The binder covers a patch of the ATXR7 SET domain where strands, helices and loops meet, offering several aromatic side chains with charged residues nearby. ATXR7 is a histone-lysine N-methyltransferase from Arabidopsis thaliana.

The target sequence: KHLRFQQSKIHDWGLVALEPIEAEDFVIEYVGELIRSSISEIRERQYEKMGIGSSYLFRLDDGYVLDATKRGGIARFINHSCEPNCYTKIISVEGKKKIFIYAKRHIDAGEEISYNYK

The binder is a 119-residue nanobody that uses all three binding loops, CDR1 to CDR3, and part of its framework. It starts as: EVQLVESGGGLVQPGGSLRLSCAASGFTFSYSAMSWVRQAPGKGLEWVATILEDGSRIDYVDSVKGRFTISRDNAKKSLYLQMNSLRAEDTAVYYCAKLSPPGGKGDSRGQGTLVTVSS

Structure prediction before any mutation:
């Protein structure tokens, strides 16, 4: 699906759909490096020391974290909403956990993408 | 501390060109996605363009596609916007912005550089 950056009503900037997306359609993968929580804590301190200011760490169940800081795509800029139009699925692919984002309902072109970060 | 300093703005006639620069310091520039945003007089902020850390993806607002080019030089910790075929509607203060993770504090941006397109 085609997405673009836009000023968000939720948080400074977000992603919007360039075309309609139907309910339950795949939207985008949240790409990153799969690491253990203990390593993510070390990396977060390193990123702060490097002056990145923020980290793109997606916390998973079972003590894993997906780190999108260096090898992430645009999905890391999708904002949180308590009434989202997307949801995440965590799927094991060849023994590695991956995060996929799907449409919860029909999404119009120009509508901002959001999911619940919990 | 994150610092972003924009330069290169000025007065230009319609159809003219300007190249904006943004000098970055206080963070690891090569790990940050960067944007240009603008604010026309009396209007809200408008996103203009975004470039990912390695330049692998670039996006523009439709009104500037084909006329503006965003680029970056990670060795020089600099972000650029080449603006060609300028129109009166491009008149604005242009800001360089470092994108932050959602749910944190807002994105960092500089004080801006004024671009005036007028005959």
């Amino acid at each position: 699906k085609h997405l673009r950056f836009q000023q968000s009503k939720i948080h400074d900037w977000g992603l919007v759909a360039l075309e309609p997306i139907e309910a339950e359609d795949f939207v985008i993968e949240y790409v990153g490096e799969l690491i253990r929580s203990s390593i993510s804590e070390i990396r977060e301190r390193q990123y702060e020391k490097m002056g990145i200011g923020s980290s793109y760490l997606f916390r998973l169940d079972d003590g894993y974290v997906l780190d999108a800081t260096k090898r992430g795509g645009i999905a890391r800029f999708i904002n949180h909403s308590c009434e989202p139009n997307c949801y995440t699925k965590i799927i094991s692919v060849e023994g590695k956990k991956k995060i996929f984002i799907y449409a919860k309902r029909h999404i119009d072109a120009g509508e901002e993408i959001s999911y619940n970060y919990k | 501390e994150v610092q972003l300093v924009e330069s290169g703005g000025g007065l230009v006639q319609p159809g003219g060109s300007l190249r904006l620069s943004c000098a970055a310091s206080g963070f690891t520039f090569s790990y940050s996605a960067m944007s240009w945003v603008r604010q026309a007089p009396g209007k809200g902020l408008e996103w203009v363009a975004t470039i990912l850390e390695d330049g692998s993806r670039i996006d523009y607002v439709d009104s500037v596609k084909g006329r503006f080019t965003i680029s970056r030089d990670n060795a020089k910790k600099s972000l650029y916007l080449q603006m060609n075929s300028l129109r009166a509607e491009d008149t604005a203060v242009y800001y360089c912005a470092k994108l932050s993770p959602p749910g944190g504090k807002g994105d960092s941006r500089g004080q801006g550089t004024l671009v005036t397109v007028s005959s």

All structures and binding effects here are computed, not measured. Each mutant is built on, and compared with, the working design, the best one so far.

Ser100Ala changes a CDR3 serine that only grazes the target's Tyr56 and Phe77. Predicted binding is on par with the working design, which stays. Alanine still brushes Tyr56, suggesting that the hydroxyl contributes little.

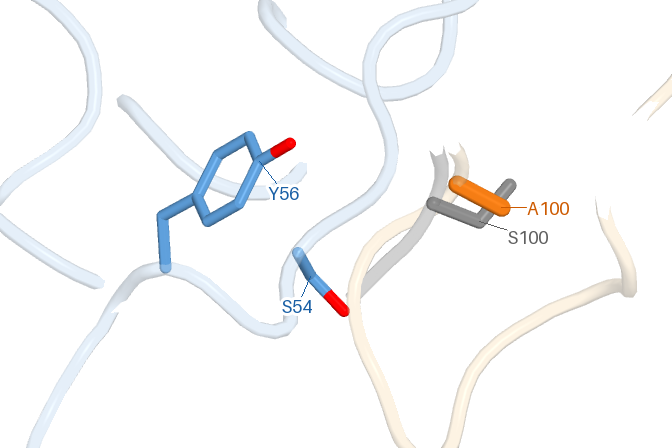
Ser100Ala near target Ser54 and Tyr56, with the old side chain gray, the new one orange and target residues blue. The close-ups each come from a single predicted structure, whose polar contacts are dashed; the text counts only contacts that most of the models share.

Pro102Trp replaces a CDR3 proline resting against the target's Phe77, Asn79 and Tyr117. The modelled complex is about as stable as before, and proline stays. Tryptophan keeps only Tyr117, while binder Asp107 loses contacts; the larger ring may make up the difference.

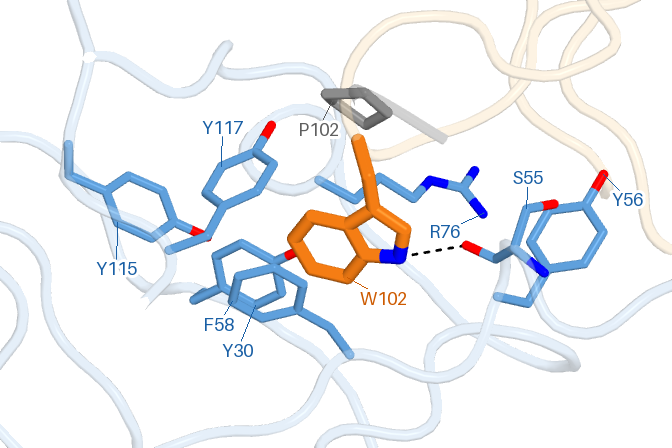
Pro102Trp among target residues including Tyr56, Arg76 and Tyr117.

Gly106Phe adds a ring where CDR3 scarcely reaches the target's His11 and Asp12. The binder is predicted to bind more tightly, and this becomes the working design. Phenylalanine lies against target Asp12 and Trp13 and takes over binder Asp107's backbone hydrogen bond to Asp12. Those two acids are no longer close, and binder Gly103 gains a backbone bond to target Arg76. More buried surface and less repulsion probably both help.

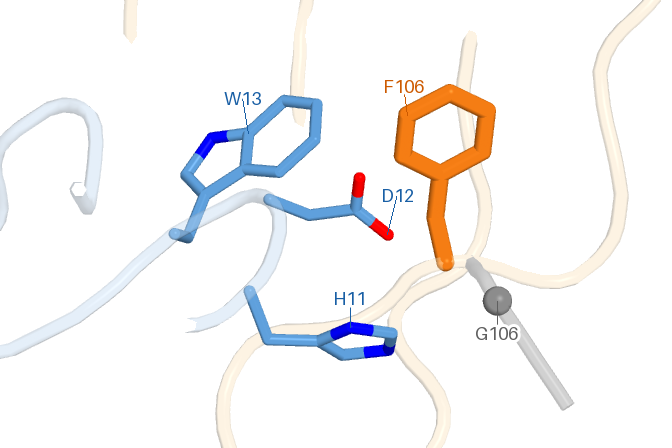
Gly106Phe beside target His11, Asp12 and Trp13.

Lys98Ala trims a CDR3 lysine that skims the target's Ile52. The mutant matches the working design in predicted binding and is set aside. Alanine makes no lasting target contact, so the lysine seems to offer the interface little.

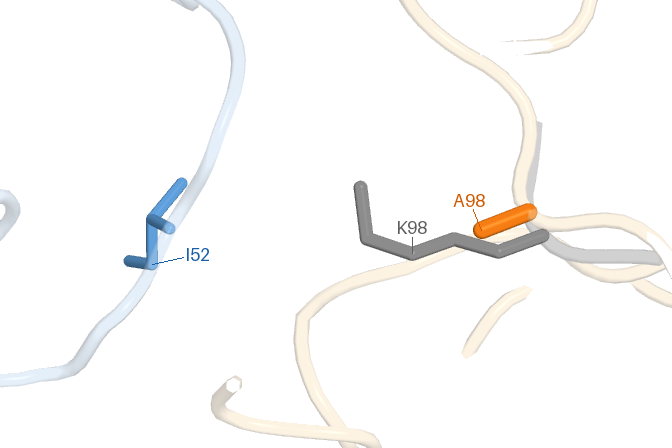
Lys98Ala near target Ile52.

Asp59Val, Pro101Tyr and Pro102Thr come together. In CDR2, Asp59 meets the target's Arg4 and Phe5; in CDR3, Pro101 meets its Tyr56, Arg76 and Phe77, and Pro102 its Tyr117. Predicted affinity falls sharply, and none is kept. No reliable bound arrangement emerges, so contacts cannot explain the loss.

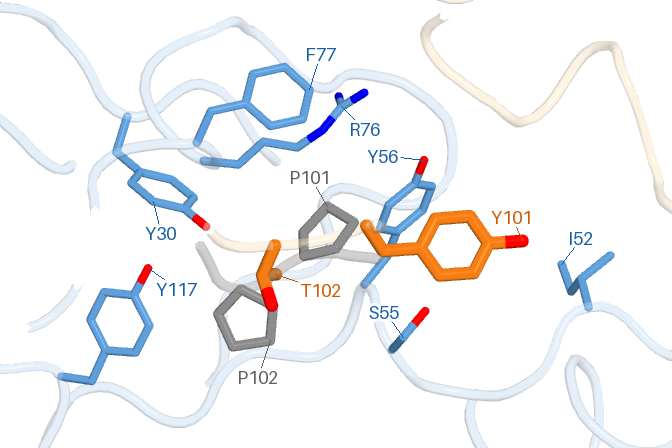
Pro101Tyr and Pro102Thr with target Tyr56, Arg76, Phe77 and Tyr117.

The next mutant combines Arg57Leu, Gly104Glu and Phe106Trp. Arg57, in CDR2, hydrogen-bonds to the target's Leu3 backbone and touches Ile74. Gly104 bonds through its backbone to target Trp13 and Asn79, and Phe106 covers Asp12 and Trp13. Predicted binding is looser, so the working design stands. The binder shifts, leucine loses the Leu3 bond, and glutamate's backbone bonds to target His11 instead, while tryptophan keeps phenylalanine's contacts. The lost bonds may matter, but no one substitution can be blamed.

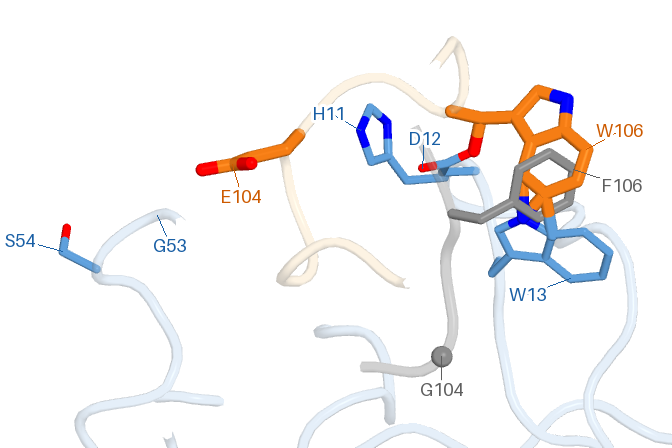
Gly104Glu and Phe106Trp near target His11, Asp12 and Trp13, with the old binder laid onto the new pose.

Pro101Gly removes the ring that sits against the target's Tyr56, Arg76 and Phe77. Computed stability is essentially unchanged, and proline stays. Glycine makes a backbone hydrogen bond to Tyr56, which may offset the lost packing.

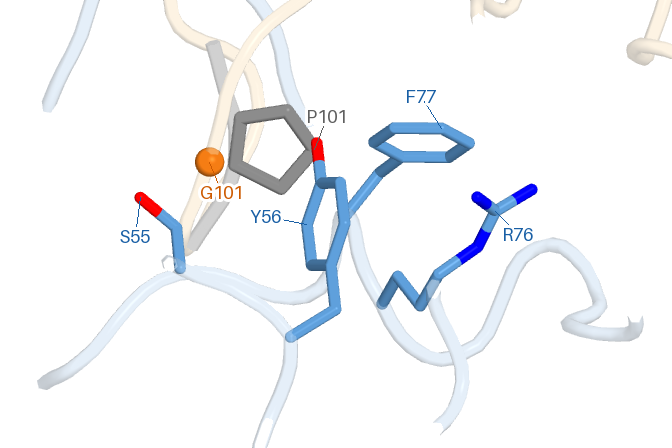
Pro101Gly with target Ser55, Tyr56, Arg76 and Phe77.

Pro101Gly now joins Gly104Leu and Phe106Asp, altering that same proline, the glycine bonded to target Trp13 and Asn79, and the ring on target Asp12 and Trp13. The mutant is expected to bind more loosely and is dropped. Its placement is too uncertain to read contacts from, though leucine could crowd the loop and aspartate could repel Asp12.

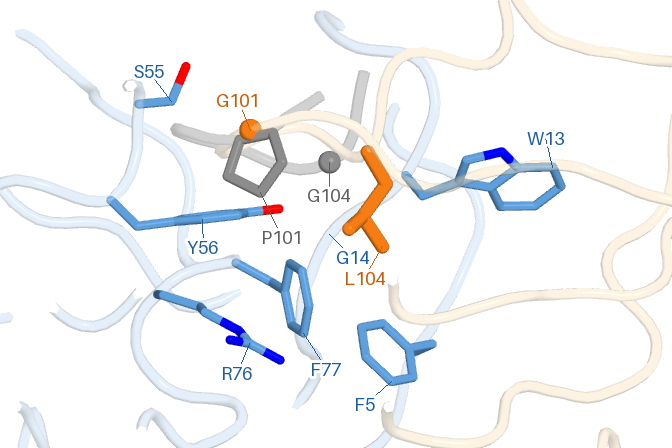
Gly104Leu and Pro101Gly with target Trp13, Tyr56, Arg76 and Phe77.

Gly26Lys, Thr50Val and Phe106Trp span all three loops. Gly26 has no regular partner, Thr50 touches the target's Phe5, and Phe106 its Asp12 and Trp13. The mutant outperforms the working design in predicted binding and replaces it. Valine reaches both Phe5 and Trp13, tryptophan keeps Asp12 but loses Trp13, and lysine finds no steady contact. Binder Tyr31 also gains a backbone bond to target Tyr56. Trading a hydroxyl for a methyl beside aromatic rings is a plausible benefit, though valine is not tested alone.

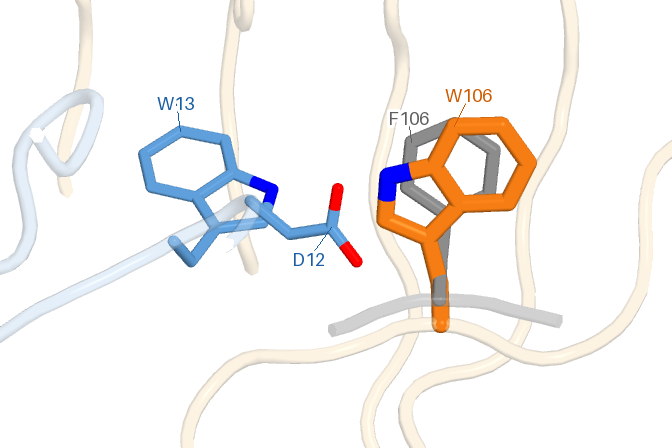
Phe106Trp beside target Asp12 and Trp13.

Val50Tyr, Ser100Asn and Gly103Pro follow. Val50 sits against target Phe5 and Trp13, Ser100 grazes Ser55, and Gly103 makes backbone bonds to Arg76 and Tyr117. The mutant loses much of its predicted affinity and is discarded. The binder shifts, tyrosine trades Trp13 for target Ile74, and proline loses both bonds. Tyrosine's bulk and proline's rigid backbone, which lacks an amide hydrogen, could each contribute.

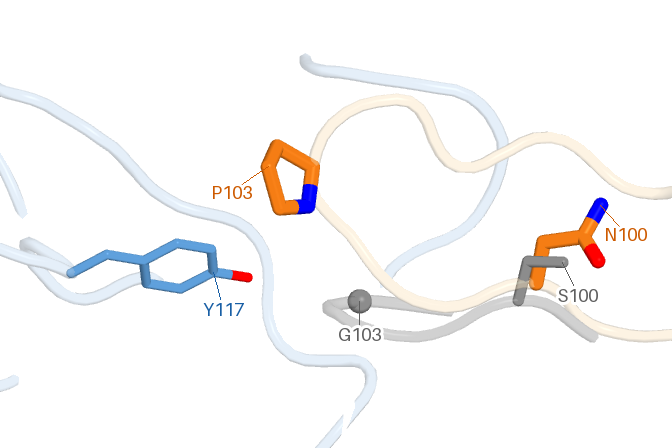
Gly103Pro and Ser100Asn with target Tyr117, the old binder laid onto the new pose.

Tyr31Trp enlarges a CDR1 ring nestled among the target's Met50, Ile52, Thr69 and Lys70. Predicted binding is level with the working design, so tyrosine stays. Tryptophan adds target Tyr47 but gives up the backbone bond to Tyr56, apparently an even trade.

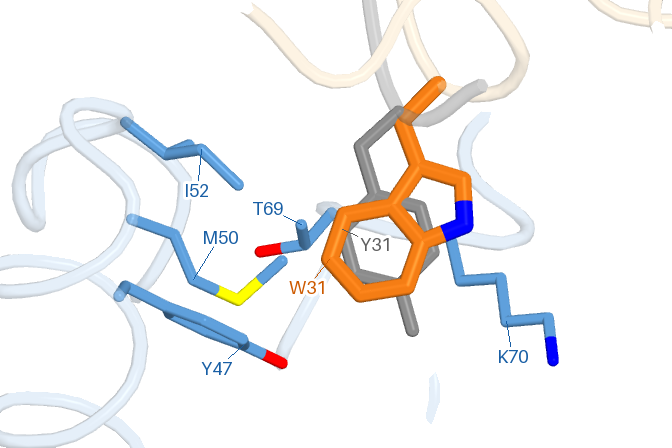
Tyr31Trp among target Tyr47, Met50, Ile52, Thr69 and Lys70.

Trp106Phe returns to the smaller ring where tryptophan contacts only the target's Asp12. This stabilizes the modelled complex and is carried forward alongside Lys26 and Val50. Phenylalanine keeps Asp12 and regains target Trp13, suggesting a better fit. The earlier triple mutant therefore probably gained despite its tryptophan.

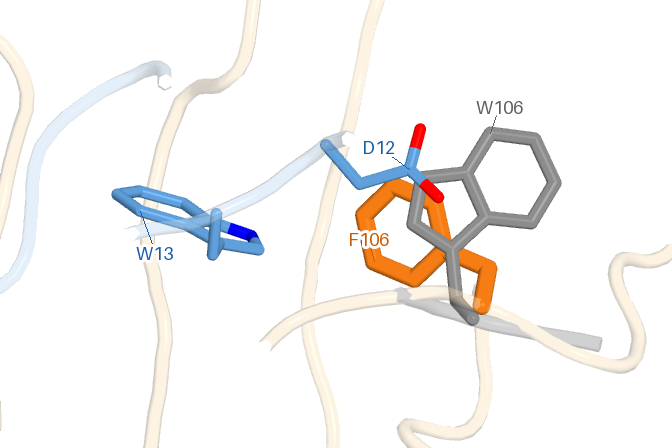
Trp106Phe beside target Asp12 and Trp13.

Arg57Tyr, Ser100Gly and Phe106Ile come next. Arg57 bonds to target Leu3 and touches Phe5 and Ile74, Ser100 has no steady partner, and Phe106 covers Asp12 and Trp13. The mutant is predicted to bind far more loosely and is not kept. Tyrosine and isoleucine preserve the packing and glycine brushes target Tyr56, but the Leu3 bond disappears, as do hydrogen bonds from binder Tyr31 and Trp47. These losses may add up, though their source cannot be isolated.

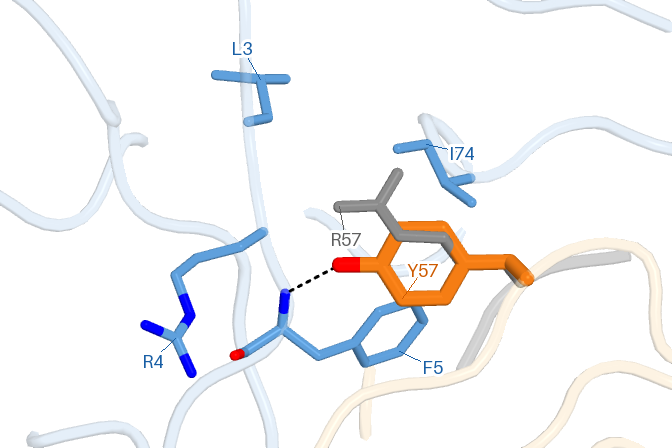
Arg57Tyr with target Leu3, Arg4, Phe5 and Ile74.

Lys105Thr shortens a CDR3 side chain lying along the target's His11. The mutant underperforms the working design in predicted binding, so lysine stays. Threonine keeps that contact and adds a hydrogen bond, but neighbouring binder Phe106 loses target Trp13, which may cost more than the bond returns.

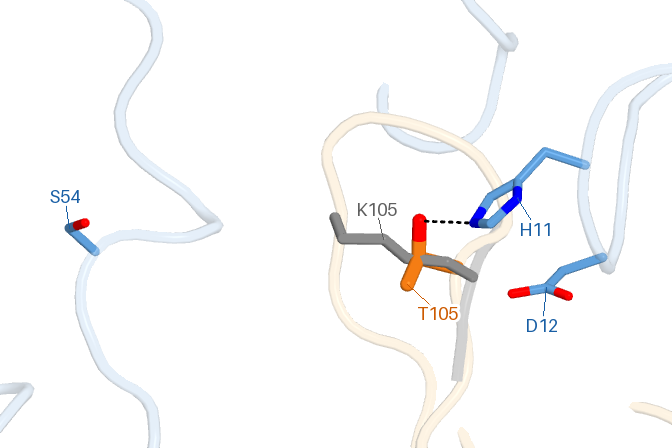
Lys105Thr near target His11, Asp12 and Ser54.

Leu52Met and Glu53Trp in CDR2 accompany Phe106Tyr. Leu52 touches target Phe5 and Phe77, Glu53 forms a salt bridge with Arg76, and Phe106 has its Asp12 and Trp13 contacts. Predicted affinity drops steeply, and the working design stands. Methionine trades Phe77 for target Ile74, tryptophan spreads over Arg76 and its neighbours without pairing the charge, and tyrosine lacks the backbone bond to Asp12. Binder Thr28 also releases target Met50. The missing salt bridge is one plausible cause among several.

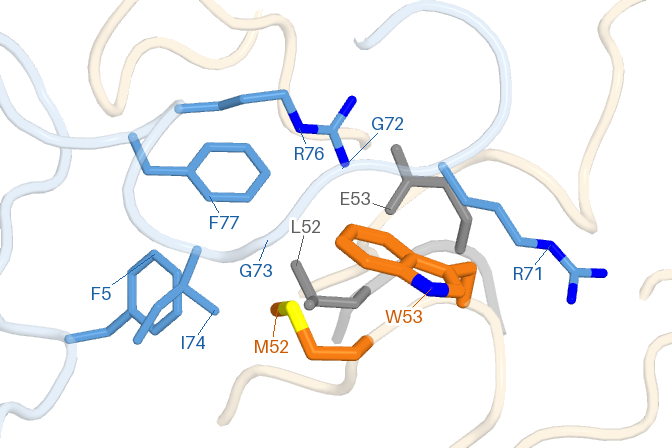
Glu53Trp and Leu52Met with target Phe5, Ile74, Arg76 and Phe77.

Pro102Thr, now alone, replaces the proline against the target's Tyr117. Predicted binding is far looser, and proline stays. Threonine contacts target Arg76 instead, and binder Ser35 loses its hold on target Trp13, suggesting a disturbance that spreads beyond the loop.

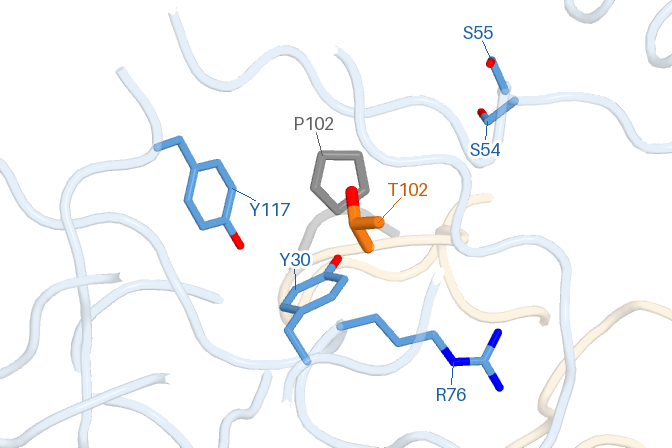
Pro102Thr near target Ser55, Arg76 and Tyr117.

Asp59Ser shrinks a residue that touches the target's Arg4 and Phe5 and hydrogen-bonds to the Phe5 backbone. It destabilizes the modelled complex and is dropped. Serine still touches Phe5 but loses both the bond and Arg4, probably because it is shorter and uncharged.

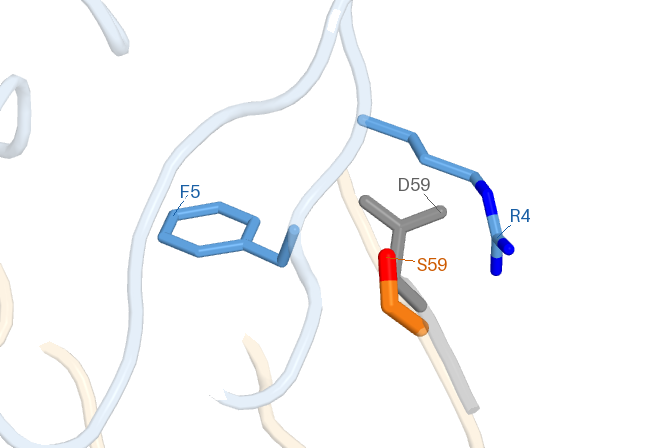
Asp59Ser beside target Arg4 and Phe5.

Pro102Gly removes the side chain resting on the target's Tyr117. The binder is expected to bind much more loosely, so proline is retained. Glycine makes a backbone bond to Tyr117 but no longer packs against it, and binder Ser35 again loses target Trp13. Since tryptophan is tolerated here in the starting design, covering Tyr117 may matter more than proline's rigidity.

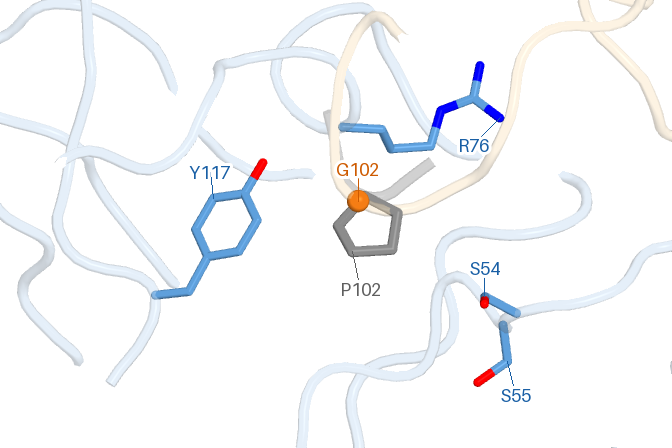
Pro102Gly near target Ser55, Arg76 and Tyr117.

The best design overall carries Gly26Lys, Thr50Val and Gly106Phe. It is predicted to bind far better than the start, with a confidently modelled interface: EVQLVESGGGLVQPGGSLRLSCAASKFTFSYSAMSWVRQAPGKGLEWVAVILEDGSRIDYVDSVKGRFTISRDNAKKSLYLQMNSLRAEDTAVYYCAKLSPPGGKFDSRGQGTLVTVSS

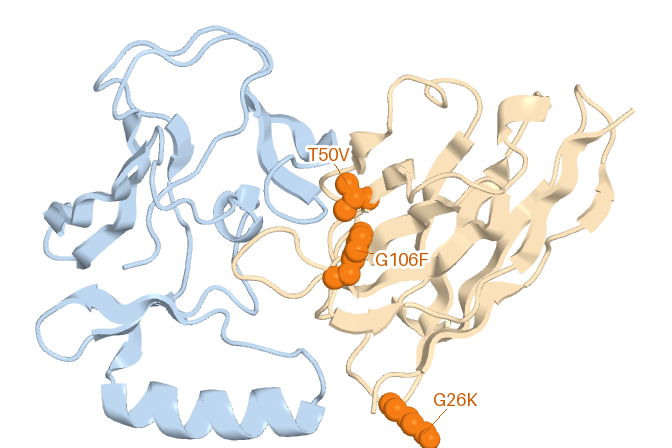
The final complex, with the target pale blue, the binder pale orange and side chains that differ from the start as orange spheres.

The predictions favor a binder that covers the target's Phe5, Trp13 and Phe77 with nonpolar side chains, here Trp47, Val50, Leu52, Leu99 and Phe106. The clearest preference is at binder position 106, where phenylalanine beats both glycine and tryptophan. Position 102 appears to need a ring against target Tyr117, while aspartate is preferred to serine at 59 and lysine to threonine at 105.

Combined mutants give weaker support for a compact hydrophobic residue at binder position 50, for Arg57 bonding to the target's backbone, for Glu53 opposite target Arg76, and for glycines at 103 and 104 that let the backbones pair. Binder position 31 accepts either tyrosine or tryptophan, and 98, 100 and 101 each tolerate a smaller residue.

The changes to avoid are those that uncover target Trp13 or Tyr117, or that give up established hydrogen bonds and charge pairs for bulk. In these predictions, a new contact is worth having only if the rest of the interface holds.